# Side-chain changes in a minibinder against a NUDIX hydrolase

The target is a NUDIX hydrolase from Acidobacteriota.

Target sequence: MKRDYPDRPLLGVGAVIVRNEQVLVVRRANPPLKGEWSIPGGLVETGETTREALVREIREETGLTVEPVEFIEVFERILHDADSRVQYHFVVIDYLCRIISGESCPGSDVSEMRWATFDDLQILGITPETRGVIRKGLNAAKKSTAFRTRS

Starting binder sequence: QPPPTPEEEKLMEEFLRFAKGQPSGKGTTIKKLIEAFVKEKGKSEEERAALLKYMPRIAYELSELLIH

Computed backbone of the complex, before any changes:
């Protein structure tokens, strides 16, 4: 998919997958920044809802089937070239997710997966913005422990 | 253009990590990010020139990092 000089902002999704007060983080298998940790996600394809894209991406990357439970946050990344033209424009929607089924199996773009506490995230090199989204997701999941949902 | 040296590859990775960590929601350019990185991390003029030389590759690679 062409990402530079897009006719429209590109729409992405990210998953804060929570279990036992920990978040699932994934390690990049390939350059750039091979070996860096983040939360899983990817681009929304034409014809998908954001929730459909998230379920597809998480299955591809982790082997897990998840349910997006709650919207967390939208963030935007806009990069201009030297002539002030918009070179990249991403809008990313993050959801709190729970695991429905499946066994963790790293996809080709993921070398490793880990359940991390919030305190682990800085040591893993997770960016401040992503740590903020994870904090919101973990807090929301604590409030949801009184809400019975399918697992 | 010749392929980057191992030292240039490491420099580009350091820059990408810096750029990925910058706040979202504010428009910027790759060149402005390079200048900020050079200033903040005390990079040499040679290192600055290397980043500018490989700017098309750096821009592409950064695009791979903009979604978590």
């Amino acid at each position: 998919m062409k990402r530079d000089y897009p006719d429209r902002p590109l729409l992405g999704v990210g998953a804060v997958i929570v279990r036992n007060e920990q978040v699932l983080v994934v390690r990049r298998a390939n350059p750039p920044l091979k070996g860096e940790w983040s939360i899983p996600g990817g681009l929304v394809e034409t014809g998908e809802t954001t929730r459909e894209a998230l379920v597809r991406e998480i299955r591809e990357e982790t082997g897990l089937t998840v349910e997006p439970v709650e919207f967390i946050e939208v963030f935007e990344r806009i990069l201009h070239d030297a002539d002030s033209r918009v070179q990249y424009h991403f809008v990313v929607i993050d959801y709190l997710c729970r695991i429905i089924s499946g066994e963790s199996c790293p996809g080709s773009d993921v070398s490793e997966m880990r359940w991390a506490t919030f305190d682990d995230l800085q040591i893993l090199g997770i960016t401040p913005e992503t740590r903020g989204v994870i904090r919101k997701g973990l807090n929301a999941a604590k409030k949801s422990t009184a809400f019975r949902t399918r697992s | 253009q010749p392929p980057p040296t191992p030292e240039e590859e490491k420099l580009m990775e350091e820059f990408l990590r810096f750029a990925k960590g910058q706040p979202s929601g504010k428009g910027t350019t790759i060149k402005k990010l390079i200048e900020a990185f050079v200033k903040e991390k005390g990079k040499s003029e040679e290192e600055r020139a290397a980043l500018l030389k490989y700017m098309p590759r750096i821009a592409y690679e950064l695009s791979e990092l903009l979604i978590h």

All structures and outcomes described here are computed predictions, not laboratory measurements.

## R17I

R17I is predicted to be neutral. In the binder's first helix, Arg17 forms a salt bridge with target Glu36, whereas isoleucine rests against target Leu33. The nonpolar contact may compensate for the lost charge pair. The starting design remains the parent sequence, the best so far and the basis for the next variant.

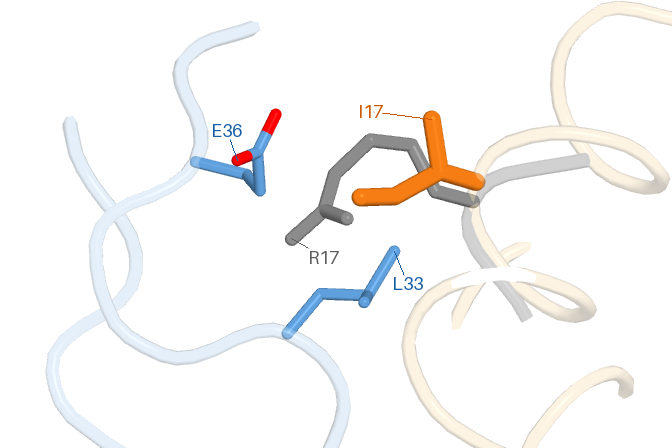
R17I beside target Leu33 and Glu36, with the old side chain gray, the new one orange and target residues blue. Each close-up shows one of several predicted models, with close polar atoms joined by dashes; only those that persist from model to model count as bonds in the text.

## L16R + S63E

L16R + S63E ranks far worse and is discarded. In the parent, Leu16 of the first helix lies against target Leu33, and Ser63 of the third helix meets target Tyr88. The variant cannot be placed reliably on the target. Charged groups may suit these largely nonpolar partners poorly, but either change could be responsible.

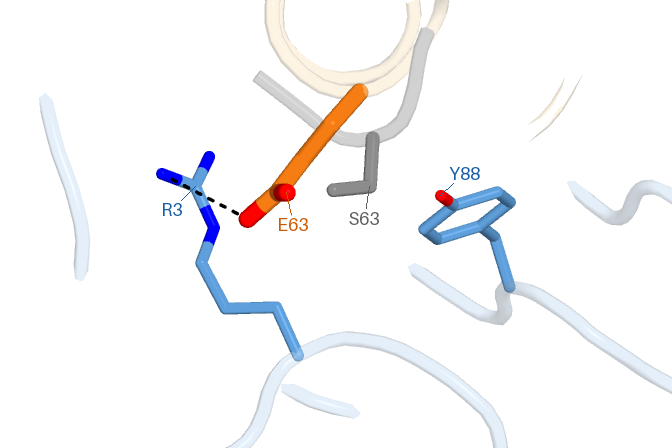
S63E with target Arg3 and Tyr88.

## G25K + H68A

Computed binding goes down with G25K + H68A, so the parent stays. Binder Gly25, in a loop, shares a backbone hydrogen bond with target Glu76. The terminal His68 nestles among target Ile39, Phe75, Asp94 and Thr130, hydrogen bonding to Asp94 and Thr130. Alanine lacks the ring and nitrogens for this role, though the variant's own binding geometry is uncertain.

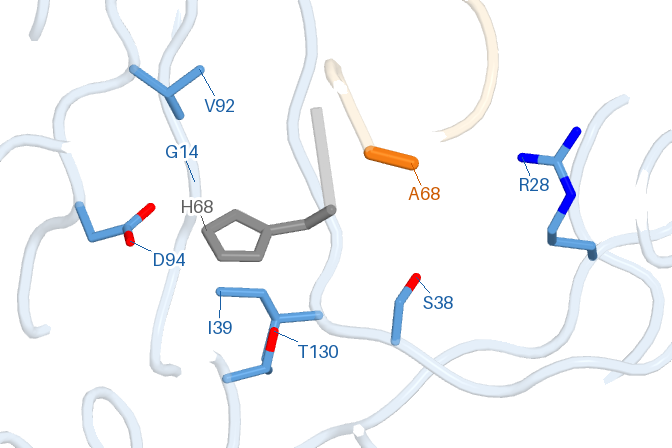
H68A amid target residues including Ser38, Ile39, Asp94 and Thr130.

## G25K

Alone, G25K ranks about level with the parent and is not kept. Lys25 only grazes target Ile78, and hydrogen bonds to target Glu76 and Glu129 are lost, while binder Gly27 gains a backbone bond to target His80. The loop seems able to adjust, which points to H68A as the likely cause of the preceding loss.

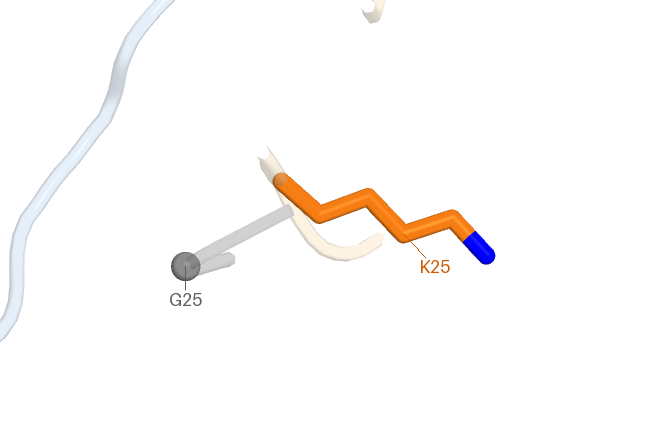
G25K with the old binder overlaid on the new pose and no target residue near enough to draw.

## K26A + T29R + H68K

K26A + T29R + H68K is predicted to impair binding greatly and is dropped. In the parent's loop, Lys26 brushes target Ile78 and Thr29 lies against target His80 and Asp81. No dependable arrangement emerges for the variant. A flexible lysine at position 68 probably cannot reproduce histidine's shape and hydrogen bonding, although the other changes may contribute.

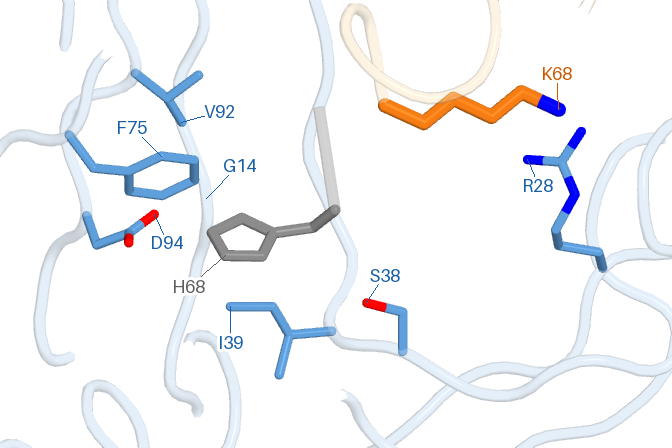
H68K overlaid on the parent's pose, near target residues including Ile39, Phe75 and Asp94.

## P23K + T29Y

P23K + T29Y comes out behind in the prediction, leaving the parent in place. Binder Pro23 has only marginal contact with target Glu129, but its ring restrains the loop backbone. Lysine may loosen that loop, or tyrosine may fit poorly where Thr29 meets target His80 and Asp81. The modelled complex is too uncertain to decide.

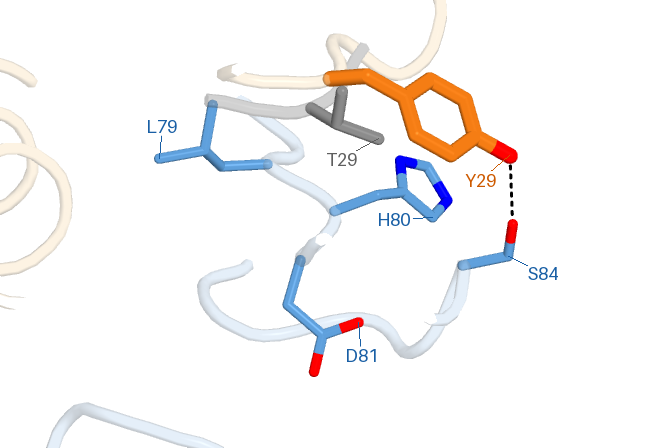
T29Y with target Leu79, His80, Asp81 and Ser84.

## E61S + I67E

E61S + I67E is predicted to be deleterious and is set aside. Glu61, in the binder's third helix, contacts target Pro32, while Ile67 in the tail occupies a nonpolar patch formed by target Gly42, Leu43, Phe90 and Val92. Burying a carboxylate there would probably be costly, but the variant has no reliable placement and neither change is isolated.

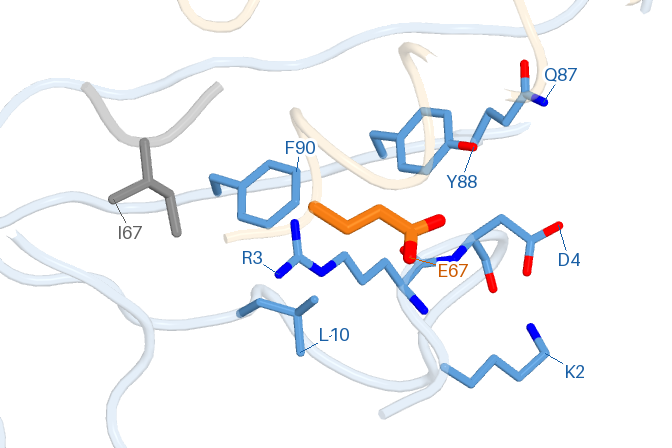
I67E overlaid on the parent's pose, with target residues including Arg3, Leu10, Tyr88 and Phe90.

## R17Q + T29I

With R17Q + T29I, computed binding goes down sharply, and the parent is retained. Glutamine cannot keep the salt bridge to target Glu36, and isoleucine removes a hydroxyl beside target His80 and Asp81. The new contacts are unresolved. Since R17I gives up the same charge harmlessly, suspicion falls more on T29I.

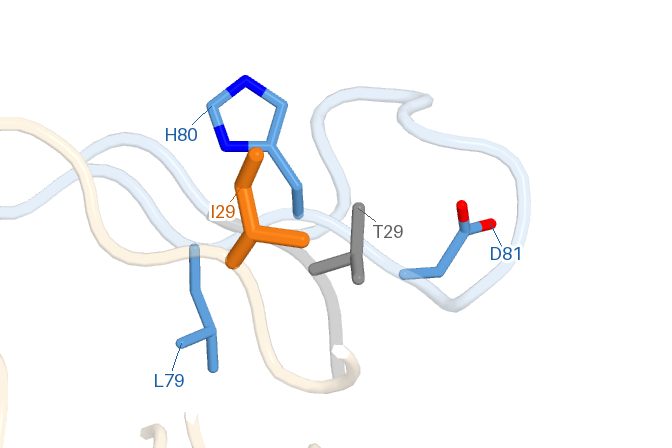
T29I with target Leu79, His80 and Asp81.

## E64L + L66M

E64L + L66M is predicted to improve binding and becomes the parent sequence. Both changes lie in the third helix. Leu64 gives up glutamate's salt bridge to target Arg3 but lies against both Arg3 and Pro32. Met66 keeps leucine's contacts with target Arg77 and Phe90 and also reaches Leu79 and Tyr88. Its longer, flexible chain may follow this surface more closely, though the gain belongs to the pair.

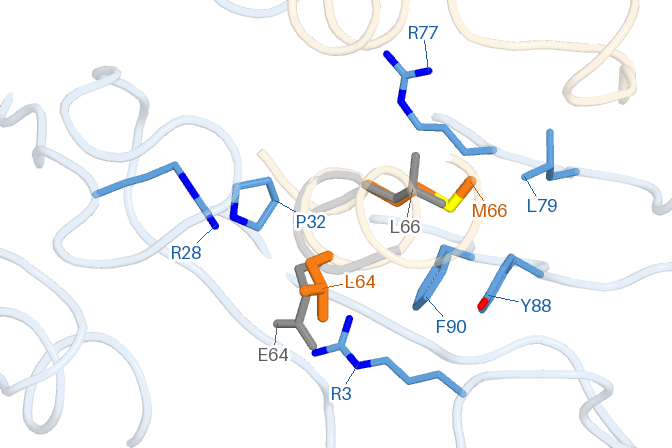
E64L + L66M with target residues including Arg3, Pro32, Arg77, Leu79, Tyr88 and Phe90.

## S63Y + M66E

S63Y + M66E ranks far worse than the new parent and is rejected. In that parent, Ser63 contacts target Tyr88 and bonds through its backbone to target Arg3. Tyrosine may crowd this site, while Glu66 brings charge to where methionine meets target Leu79, Tyr88 and Phe90. Both explanations are tentative, since the variant lacks a trustworthy bound structure.

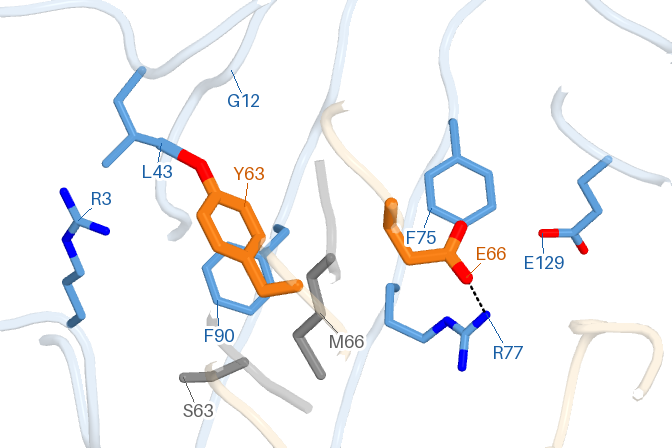
S63Y + M66E with target residues including Arg3, Leu43, Arg77 and Phe90.

## S24F

S24F comes out ahead in the prediction and is carried forward. In the binder's loop, Ser24 touches target Phe75 and hydrogen bonds to Glu129; phenylalanine instead lies against target Arg77 and Leu79. Backbone bonding shifts too, as binder Gly25 releases target Glu76 and binder Gly27 engages target His80. Nonpolar contact along this strand appears to outweigh the bonds given up.

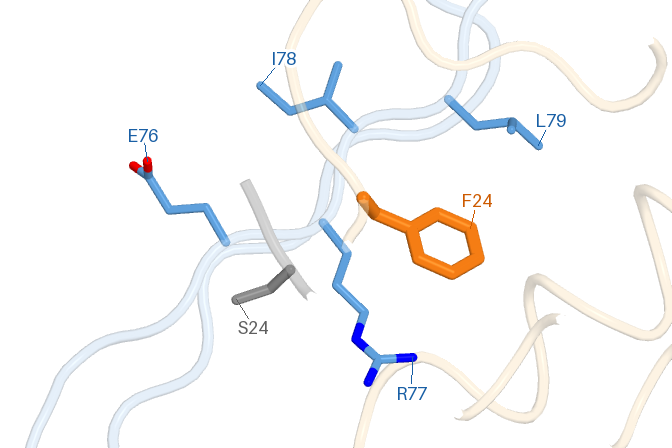
S24F with the old binder overlaid on the new pose, beside target Glu76, Arg77, Ile78 and Leu79.

## F24P + A59E

F24P + A59E is predicted to impair binding, so the parent stands. Pro24 only skims target Glu76 and Arg77, and binder Gly27 loses its bond to target His80. In the third helix, where Ala59 makes scant contact, Glu59 gains a backbone bond to target Tyr88, and Leu62 reaches target Leu79. These additions apparently fail to offset the loop's losses.

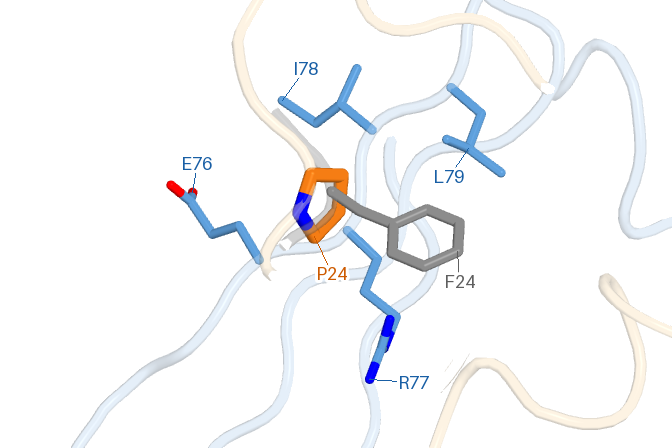
F24P with target Glu76, Arg77, Ile78 and Leu79.

## L33G + I67V

L33G + I67V ranks worse and is not adopted. The binder's own Leu33, in its second helix, lightly touches target Leu79; glycine makes no lasting contact and may destabilize the helix. Val67 retains target Gly42, Phe90 and Val92 and gains Gly12, but loses Leu43. Binder Lys20 also loses its backbone bond to target Arg77. A weaker fold or an underfilled patch could explain the result.

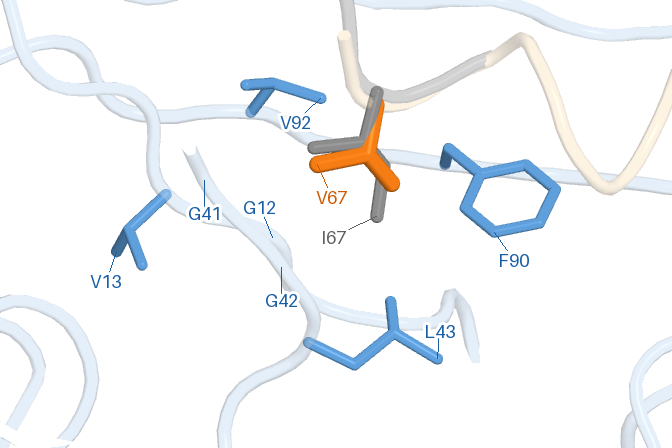
I67V with target residues including Gly12, Gly42, Leu43, Phe90 and Val92.

## S63T

S63T is predicted to be strongly deleterious, and serine stays. Threonine preserves the backbone bond to target Arg3 and the contact with Tyr88, and even adds Phe90, so the contacts do not explain the loss. One possibility is that a side chain branched next to the backbone sits poorly in this part of the helix.

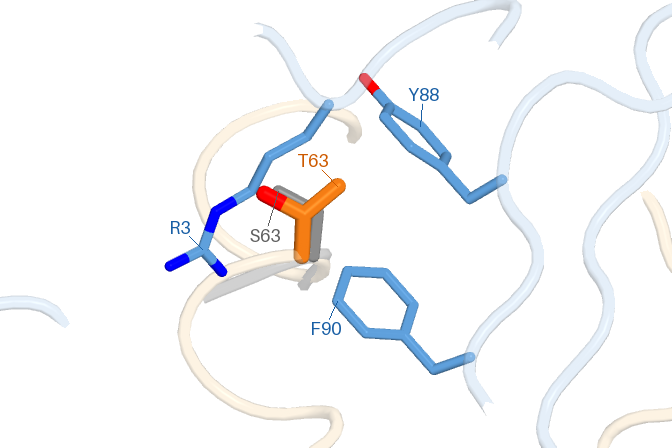
S63T with target Arg3, Tyr88 and Phe90.

## G21Q + S63Y

G21Q + S63Y falls far behind in the prediction and is discarded. In the first helix, Gln21 settles against target Thr127, which glycine hardly reaches. Tyr63 spreads over target Arg3, Leu10, Tyr88 and Phe90 but lacks serine's backbone bond to Arg3. Together with S63T, this suggests that enlarging residue 63 carries a cost that extra contact does not repay.

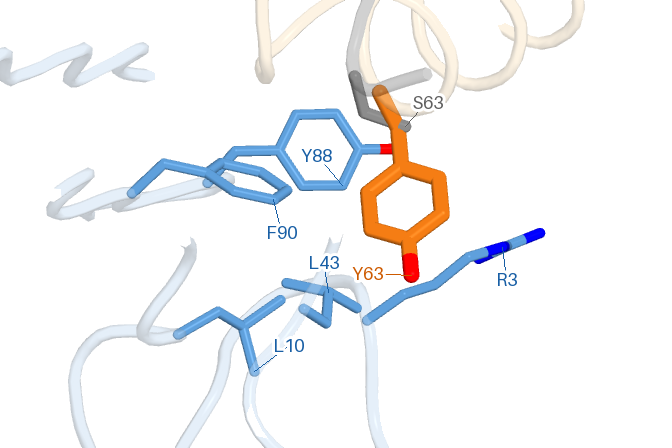
S63Y with target Arg3, Leu10, Leu43, Tyr88 and Phe90.

## S63Q + H68L

Computed binding goes down for S63Q + H68L, and the parent is unchanged. Gln63 hydrogen bonds to target Arg3 and touches Tyr88 and Phe90. Leu68 meets only target Gly41, abandoning histidine's bonds to Ser38, Asp94 and Thr130. Binder Met66 and Ile67 also lose target Tyr88 and Val92, respectively. The tail seems less well seated, though either change could contribute.

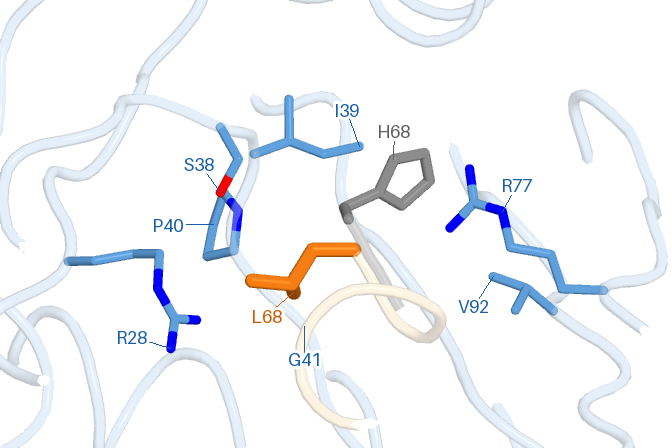
H68L with target residues including Ser38, Ile39, Gly41 and Val92.

## K20R + I58L

K20R + I58L is predicted to be beneficial and becomes the parent sequence. In the first helix, Arg20 contacts target Thr127 and makes a backbone bond to Arg77, just as lysine does. Residue 58, in the third helix, has no persistent target contact in either form. Binder Phe24 loses target Leu79, and Ser63 its bond to target Arg3, so the contacts leave this gain unexplained.

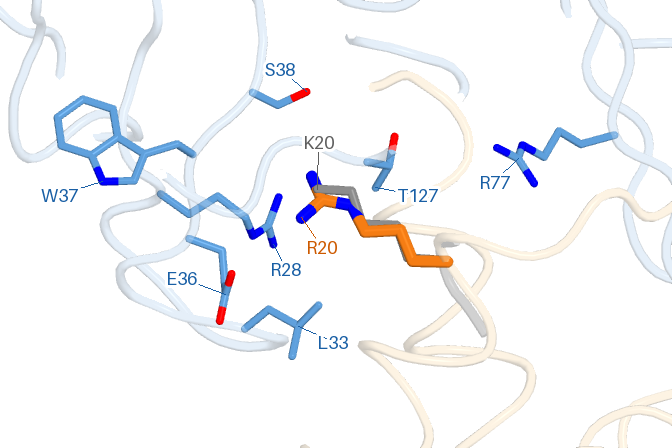
K20R with target residues including Arg28, Glu36, Arg77 and Thr127.

## Q1P + F24V + K43I

Q1P + F24V + K43I ranks better and is kept. Where Phe24 leans on target Arg77, Val24 contacts Leu79 and forms a backbone-to-backbone hydrogen bond with Ile78. Valine favors extended conformations, which may help the loop pair with this strand. Binder loop positions 1 and 43 make no sustained target contact before or after, but could act through the fold.

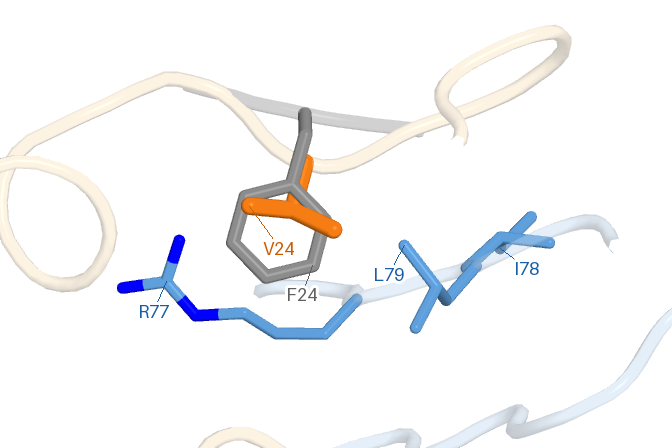
F24V with target Arg77, Ile78 and Leu79.

## The resulting design

The best design overall carries Q1P + K20R + S24V + K43I + I58L + E64L + L66M. It ranks far better than the start, and its interface is predicted with confidence.

Final binder sequence: PPPPTPEEEKLMEEFLRFARGQPVGKGTTIKKLIEAFVKEKGISEEERAALLKYMPRLAYELSLLMIH

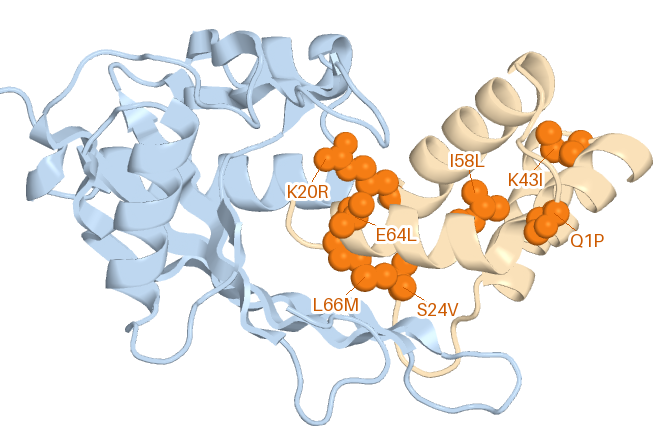
The whole final complex, with the target pale blue, the binder pale orange and side chains that differ from the start as orange spheres.

## What this target wants from a binder

The predictions favor a nonpolar C-terminal segment ending in a polar anchor. Binder Leu64 and Leu65 cover target Pro32, Leu65 and Leu16 meet target Leu33, and Met66 spans target Arg77, Leu79 and Phe90. Binder Ile67 fills the patch around target Leu43 and Val92, and His68 hydrogen bonds to target Ser38, Asp94 and Thr130.

They also favor a binder loop, residues 24 to 29, whose backbone pairs with target Ile78 and His80. A hydrophobic side chain such as valine or phenylalanine suits position 24, while the variant with proline there ranks worse. There is some latitude nearby: position 25 tolerates lysine, and position 17 can trade its salt bridge for an isoleucine contact.

The clearest thing to avoid is enlarging Ser63, where even threonine brings a large predicted loss. Variants that replace Thr29 or His68, or put charge at positions 16, 66 or 67, also rank worse, although each includes other changes. Throughout, added contacts alone are an unreliable guide to better predicted binding.